# Shaping a minibinder against bacterial uridylate kinase

A lone tryptophan marks this site on bacterial uridylate kinase. It sits in a loop, beside helices rich in methionine and leucine.

Target sequence: MTVKYQRVVLKLSGEALAGDKGFGINPPVIAEIAEQIKKVHQLGVEIAIVCGGGNIWRGETGAEMGMDRAQADYIGMLATVMNGLALQDALETVGVPTRVQTSIEMRQVAEPYIRRKAIRHLEKGRVVIFSCGTGSPYFSTDTTSVLRAAEINADVILMAKNGVDGVYSADPLKDPQAVKYDELTQLEVINKQLGIMDSTASSLSMDNDIPLVVFNLNKTDNIVRVVEGEQIGTTITGGNKNE

Starting binder, 94 residues: MTDEEMDKLKEEAAKDAFADLKKEGSNMKVFNKHIFKVLLRPGYTPEEQFRLIMFLNIVGQQDLKKEDGTPKTLDELVKEAMSEVPKIKKLDSQ

Modelled complex:
């Protein structure tokens, strides 16, 4: 089998881990995600993961408790570490060697993020999970994904969505004339106001010419299918090319 | 700390959460409340905090009622959660 992408950054929402209860980490759900990642790993693809923390902590909860903003942001970063460690355990259980790296030092539970070490892990066939975002609360998980992809020279960012199979011209549930795009540039995304990611993430993707693929995580083997080059979602190019 | 000391802390945390679970059910608000209590306790290492929070997650994922519809006791919830806790591999210090 031939793969289209040799090194990928897989972006998962924290909510993808929650299952039926809508919060926390559901063991069967995380086990299924680990099996899908194992299939991609078996193709020889180098995989880095960025996972959000919204299944564990939401900022509105901190506000309701009157919590200091800095403390709430720190808890949000810890939530991504919890998801990262849970993913590591699930992956190791199915035989995929995995390392968690954090942008905030937590050497008792994870190694610090070091670009060169992350690349070495990937080259040795280890999955790398990046937690704590950039270490700064002002950047989204989308921005973190693009930054890490640039730093490790990833071929693509895989944007795994819950129940969304690509980018549409309008909301397909409200507009029967909505059309799914097969391909877009980041400039088209911005000009059409398609709202896929924040402007920082878009600009960074354009500057580094890193493609993104938006696809539905909830269909069996979709990660494998995207990596093998199937057109099952929307491919977004970085936009620094003369197109 | 020893595994026995950690098990005692897990039981105490579950006992503390149980009243909220019975009254309000298993939801994000109850989960966050009890995560916050673990994070604010002085003297815990990040690893100890992680182990307690992952245990509370497993407790929150349990059904609060048996198949016959009767409520589970605290002891039953704790016993089930202890048996379902995944092995957390120690960090490689490399």
């Amino acid at each position: 089998m031939t793969v289209k992408y040799q090194r990928v950054v897989l972006k998962l929402s924290g909510e993808a881990l929650a299952g039926d209860k809508g919060f926390g980490i559901n063991p069967p759900v995380i086990a299924e995600i680990a099996e899908q990642i194992k299939k991609v790993h078996q193709l020889g693809v180098e995989i880095a993961i960025v996972c959000g923390g919204g299944n564990i902590w939401r900022g509105e909860t901190g506000a309701e408790m009157g919590m200091d903003r800095a403390q709430a942001d720190y808890i949000g970063m810890l939530a991504t570490v919890m998801n990262g460690l849970a993913l590591q355990d699930a992956l190791e259980t199915v035989g995929v060697p995995t390392r968690v790296q954090t942008s905030i030092e937590m050497r008792q539970v994870a190694e610090p993020y070091i670009r060169r070490k992350a690349i070495r892990h990937l080259e040795k066939g280890r999955v790398v999970i990046f937690s704590c975002g950039t270490g700064s609360p002002y950047f989204s998980t989308d921005t973190t994904s693009v930054l890490r992809a640039a730093e490790i020279n990833a071929d693509v960012i895989l944007m795994a969505k819950n129940g969304v199979d690509g980018v549409y011209s309008a909301d397909p549930l409200k507009d029967p004339q909505a059309v799914k795009y097969d391909e877009l540039t980041q400039l088209e995304v911005i000009n059409k106001q398609l709202g896929i990611m924040d402007s920082t993430a878009s600009s960074l993707s354009m500057d580094n010419d890193i493609p993104l693929v938006v696809f539905n995580l909830n269909k069996t083997d979709n990660i494998v299918r995207v990596v093998e080059g199937e057109q099952i979602g929307t491919t977004i190019t970085g936009g620094n090319k003369n197109e | 700390m020893t595994d026995e000391e950690m098990d005692k802390l897990k039981e105490e945390a579950a006992k503390d959460a149980f009243a909220d679970l019975k009254k309000e059910g298993s939801n994000m608000k109850v989960f966050n409340k009890h995560i916050f209590k673990v994070l604010l306790r002085p003297g815990y290492t990040p690893e100890e905090q992680f182990r307690l929070i992952m245990f509370l997650n497993i407790v929150g994922q349990q059904d609060l009622k048996k198949e016959d519809g009767t409520p589970k006791t605290l002891d039953e919830l704790v016993k089930e959660a202890m048996s379902e806790v995944p092995k957390i591999k120690k960090l490689d210090s490399q």

All structures and binding outcomes here are predicted by computation, not measured in a laboratory. Each candidate makes substitutions in the binder and is compared with the reference, the best design up to that point.

## 1. What do F50->L and I53->L do together?

Prediction: The candidate is a far better predicted binder than the start and becomes the reference. In helix 3, F50 lies against target M82 and L85, whereas L50 meets V81, M82 and V109. I53 touches only target M82, while L53 also reaches I56 and L78.

The leucines probably fit this hydrophobic patch more closely, though neither can be credited alone. Contacts shift elsewhere too, with binder I35 now meeting target W57.

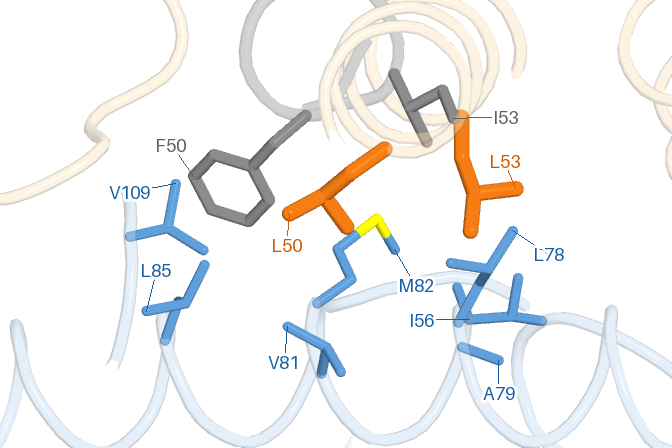
F50->L and I53->L near target I56, L78, V81 and M82, with old side chains gray, new ones orange and target residues blue. These views use one predicted model apiece and draw its polar contacts as dashes; only those that persist from model to model count as bonds in the text.

## 2. How do G60->E and K87->Q fare?

Prediction: The pair is predicted to be very damaging and is dropped. G60, in helix 3, only grazes target K21 and F23; E60 rests on F23 and makes a backbone hydrogen bond to K21. In helix 4, Q87 loses the salt bridge from K87 to target D89. The cost may lie in that lost charge pair, in giving up glycine's backbone freedom, or in both.

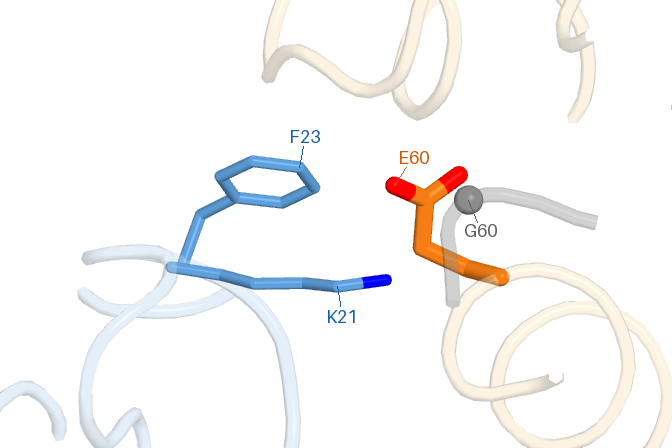
G60->E beside target K21 and F23.

## 3. What follows from I35->V and L50->M?

Prediction: The candidate comes out about level, so the reference stands. In helix 2, the shorter V35 keeps target W57 but lets go of I56 and I75. M50 keeps target V81 and M82, exchanging V109 for L78 and L85. Gains and losses in packing may cancel, or both substitutions may matter little.

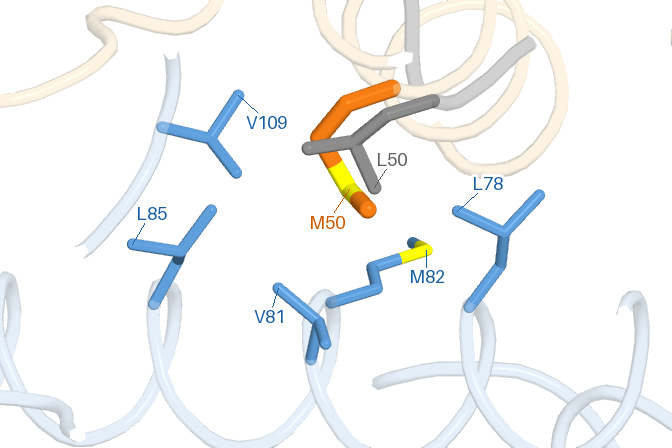
L50->M among target L78, V81, M82, L85 and V109.

## 4. What happens with S26->K?

Prediction: This is a much poorer predicted binder and is set aside. Binder S26 sits in a loop, just brushing target K21 and F23. The variant cannot be placed reliably on the target, so no new contacts explain the result. A long, positive side chain might crowd the loop or repel K21.

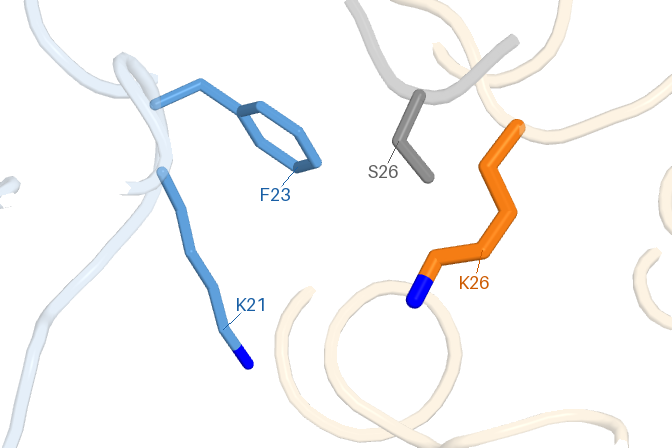
S26->K with target K21 and F23.

## 5. What is the effect of F31->V?

Prediction: The substitution is predicted to be tolerated, without enough change to replace the reference. F31, in helix 2, lies against target F23 and I56, and valine retains only F23. Binder M28 gains target W57, and binder K29 forms a salt bridge with target E64, which may offset the missing ring.

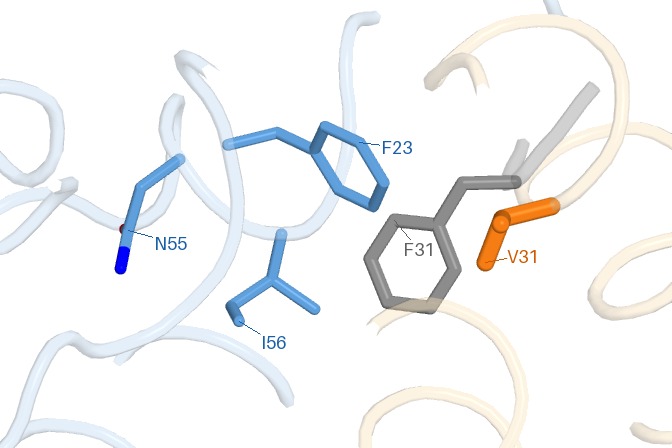
F31->V near target F23, N55 and I56.

## 6. How does F36->A compare?

Prediction: The candidate comes out ahead and is the new reference. F36, in helix 2, contacts target M65 and M67, while alanine contacts W57 and M65. A methyl group may let the helix settle against the tryptophan more comfortably than a bulky ring does, and alanine also favors helical structure.

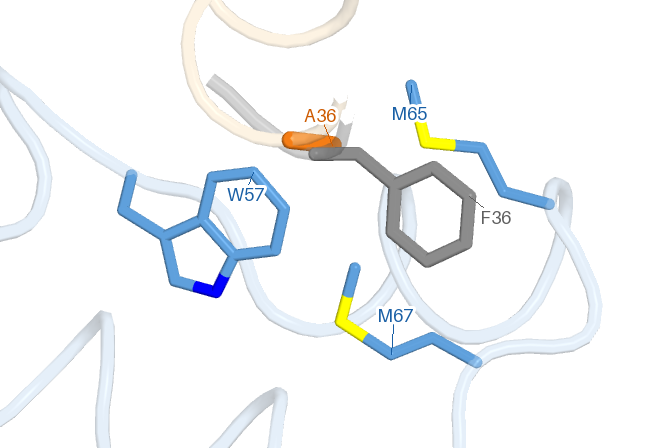
F36->A beside target W57, M65 and M67.

## 7. What does Q61->M change?

Prediction: Predicted binding is about the same, and glutamine stays. Q61, in helix 3, hydrogen-bonds to the backbone of target F23 and leans on I25. Methionine gives up that bond but lies along target K21, F23 and G24, so the added packing plausibly compensates.

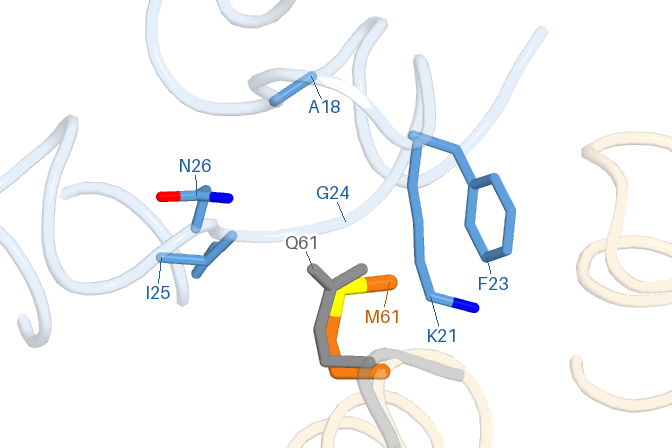
Q61->M along target K21, F23, G24 and I25.

## 8. Where do L53->F and Q62->R leave the design?

Prediction: It falls far behind the reference, and neither is kept. F53 adds target I75 and A79 to leucine's partners I56, L78 and M82, but binder F31 loses target F23 and I56. In the loop after helix 3, R62 lacks the backbone hydrogen bond that Q62 makes to target K21. The larger ring may displace its neighbors, although the arginine could also be responsible.

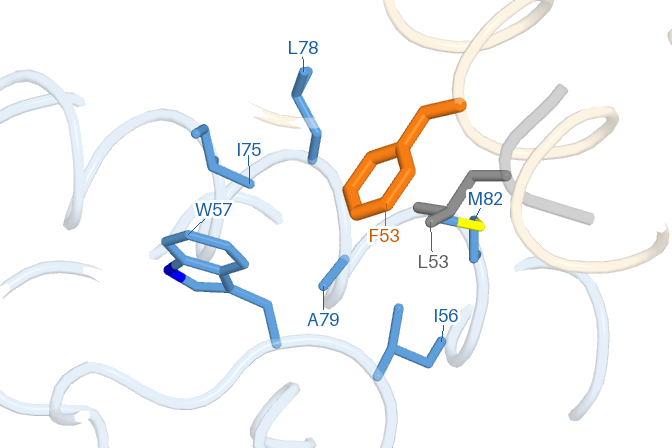
L53->F among target I56, I75, L78, A79 and M82.

## 9. What comes of L40->F?

Prediction: The candidate is about even with the reference, which remains in place. Leucine and phenylalanine at this helix 2 position both touch target M67 and Q71. The ring finds no new partner, suggesting that extra bulk has little to offer here.

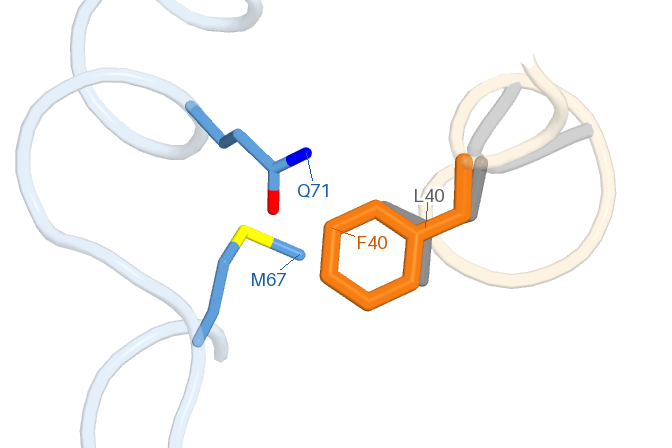
L40->F next to target M67 and Q71.

## 10. How does the design respond to N32->L?

Prediction: The substitution is predicted to be severely damaging and is not carried forward. N32, in helix 2, hydrogen-bonds to the backbone of target I56 and R58 while resting on W57 and T61. Leucine preserves the packing but makes neither bond. It probably covers polar backbone groups with a greasy side chain that cannot satisfy them.

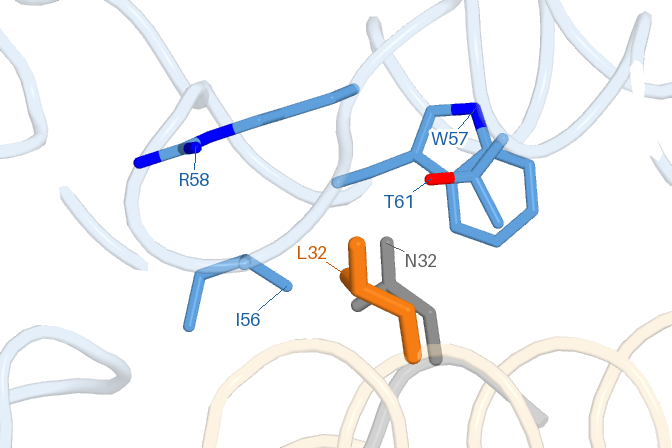
N32->L against target I56, W57, R58 and T61.

## 11. What do L40->S and D92->F bring?

Prediction: Together they are predicted to be advantageous, and both enter the reference. S40 gives up leucine's packing on target M67 and Q71, only skimming the latter. In helix 4, D92 has no lasting partner, whereas F92 settles on target L85 and V109. Covering that hydrophobic patch is a plausible source of the gain, but the serine may contribute too.

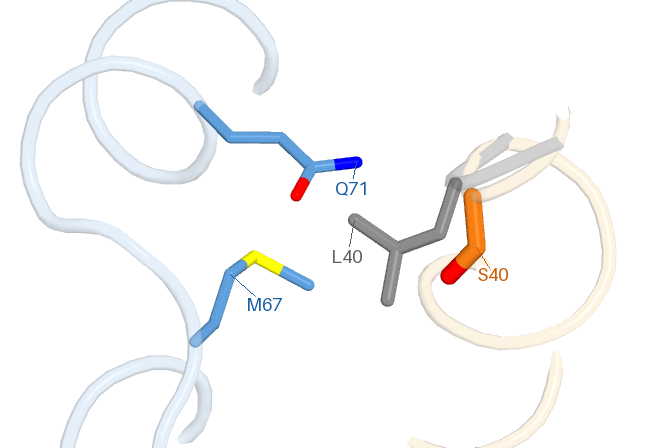
L40->S next to target M67 and Q71.

## 12. What if F31->V is paired with Q49->M?

Prediction: The pair is predicted to be tolerated, leaving the reference unchanged. V31 again keeps target F23 and loses I56. In helix 3, M49 lies against target Y74 and L78 as glutamine does, but lacks its hydrogen bond to Y74. That bond appears dispensable in this combination.

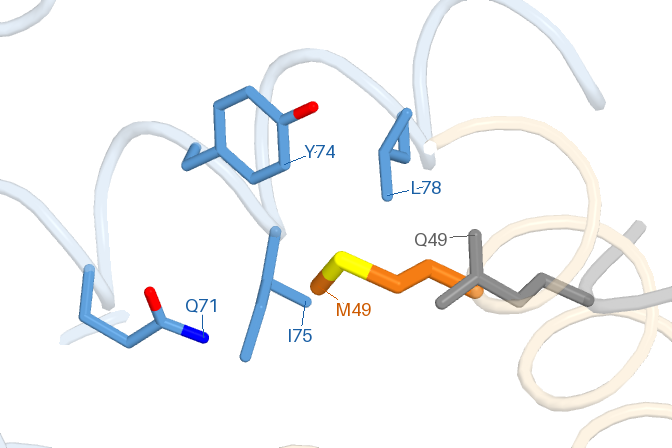
Q49->M near target Y74 and L78.

## 13. What is the result of N32->S?

Prediction: The candidate comes out roughly level, and asparagine is retained. Serine loses the bonds to the backbone of target I56 and R58 and makes only glancing contact with I56, W57, T61 and M65. Binder S40 gains a hydrogen bond to target Q71.

Lost bonds alone therefore seem unlikely to explain the result with leucine. A small polar residue may leave the target backbone accessible to water.

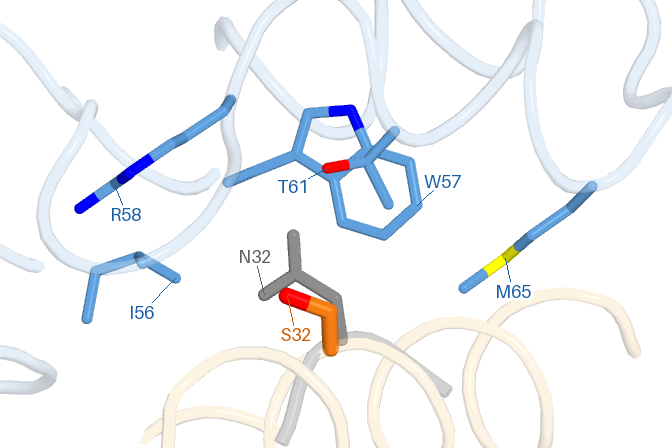
N32->S near target I56, W57, R58, T61 and M65.

## 14. How do N57->V and Q61->Y perform?

Prediction: They give a far poorer predicted binder and are dropped. From helix 3, N57 and Q61 hydrogen-bond to the backbone of target I25 and F23, respectively. No dependable bound arrangement emerges for the variant, so the cause is uncertain. Valine's side chain cannot make such a bond, and tyrosine may be too bulky beside this loop.

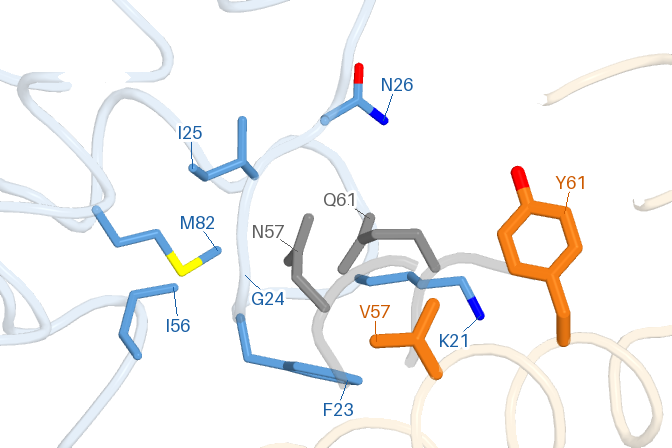
N57->V and Q61->Y laid onto the earlier design's pose, near target F23, G24, I25 and M82.

## 15. What happens with L53->V and F92->A?

Prediction: The candidate comes out behind, and the reference holds. V53 keeps target M82 but no longer reaches I56 or L78. A92 loses the ring's contacts with target L85 and V109 and merely brushes Q108. Both remove hydrophobic packing, the likely cause, though their shares cannot be separated.

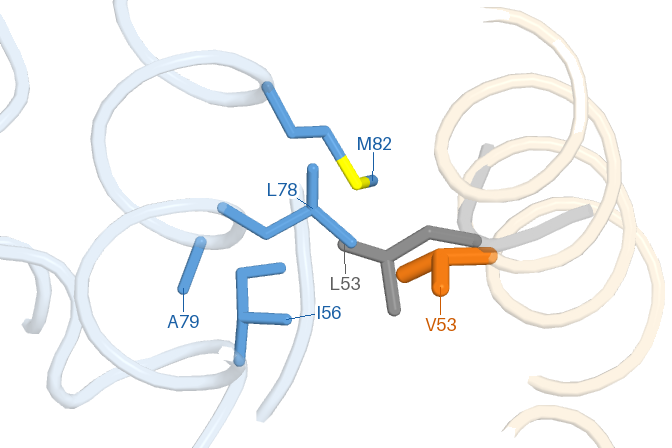
L53->V among target I56, L78, A79 and M82.

## Which design leads overall?

Candidate 11 leads, carrying F36->A, L40->S, F50->L, I53->L and D92->F. It comes out far ahead of the start in the prediction, with a confidently modelled interface.

Final sequence: MTDEEMDKLKEEAAKDAFADLKKEGSNMKVFNKHIAKVLSRPGYTPEEQLRLLMFLNIVGQQDLKKEDGTPKTLDELVKEAMSEVPKIKKLFSQ

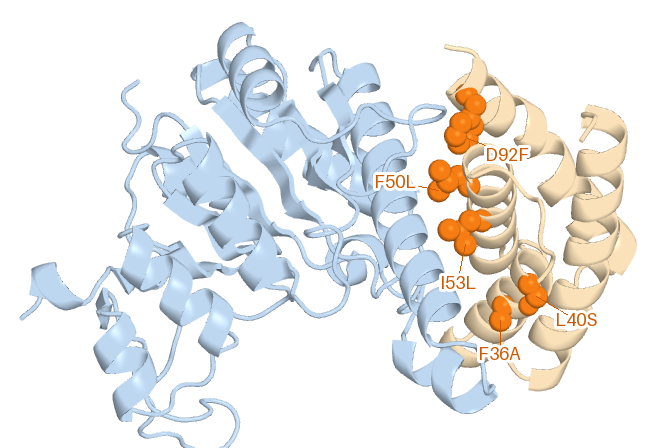
The whole final complex, with the target pale blue, the binder pale orange and side chains that differ from the start as orange spheres.

## What does this target want from a binder?

The predictions favor a fitted hydrophobic core, with binder L50 and L53 covering target I56, L78, V81 and M82, and binder F92 extending onto target L85 and V109. Binder M28, I35 and A36 gather around target W57, and alanine is preferred to phenylalanine at 36.

Along the target's loops, the favored design uses the amides of binder N32, N57 and Q61 to bond with backbone groups, although serine at 32 or methionine at 61 is tolerated. Binder positions 31, 40 and 49 also allow some variety.

The predictions argue against lysine at binder position 26 and leucine at 32. Less directly, since these come from paired substitutions, they discourage enlarging or shrinking binder L53, trimming F92, placing tyrosine at 61, or replacing N57, G60, Q62 or the salt-bridging K87.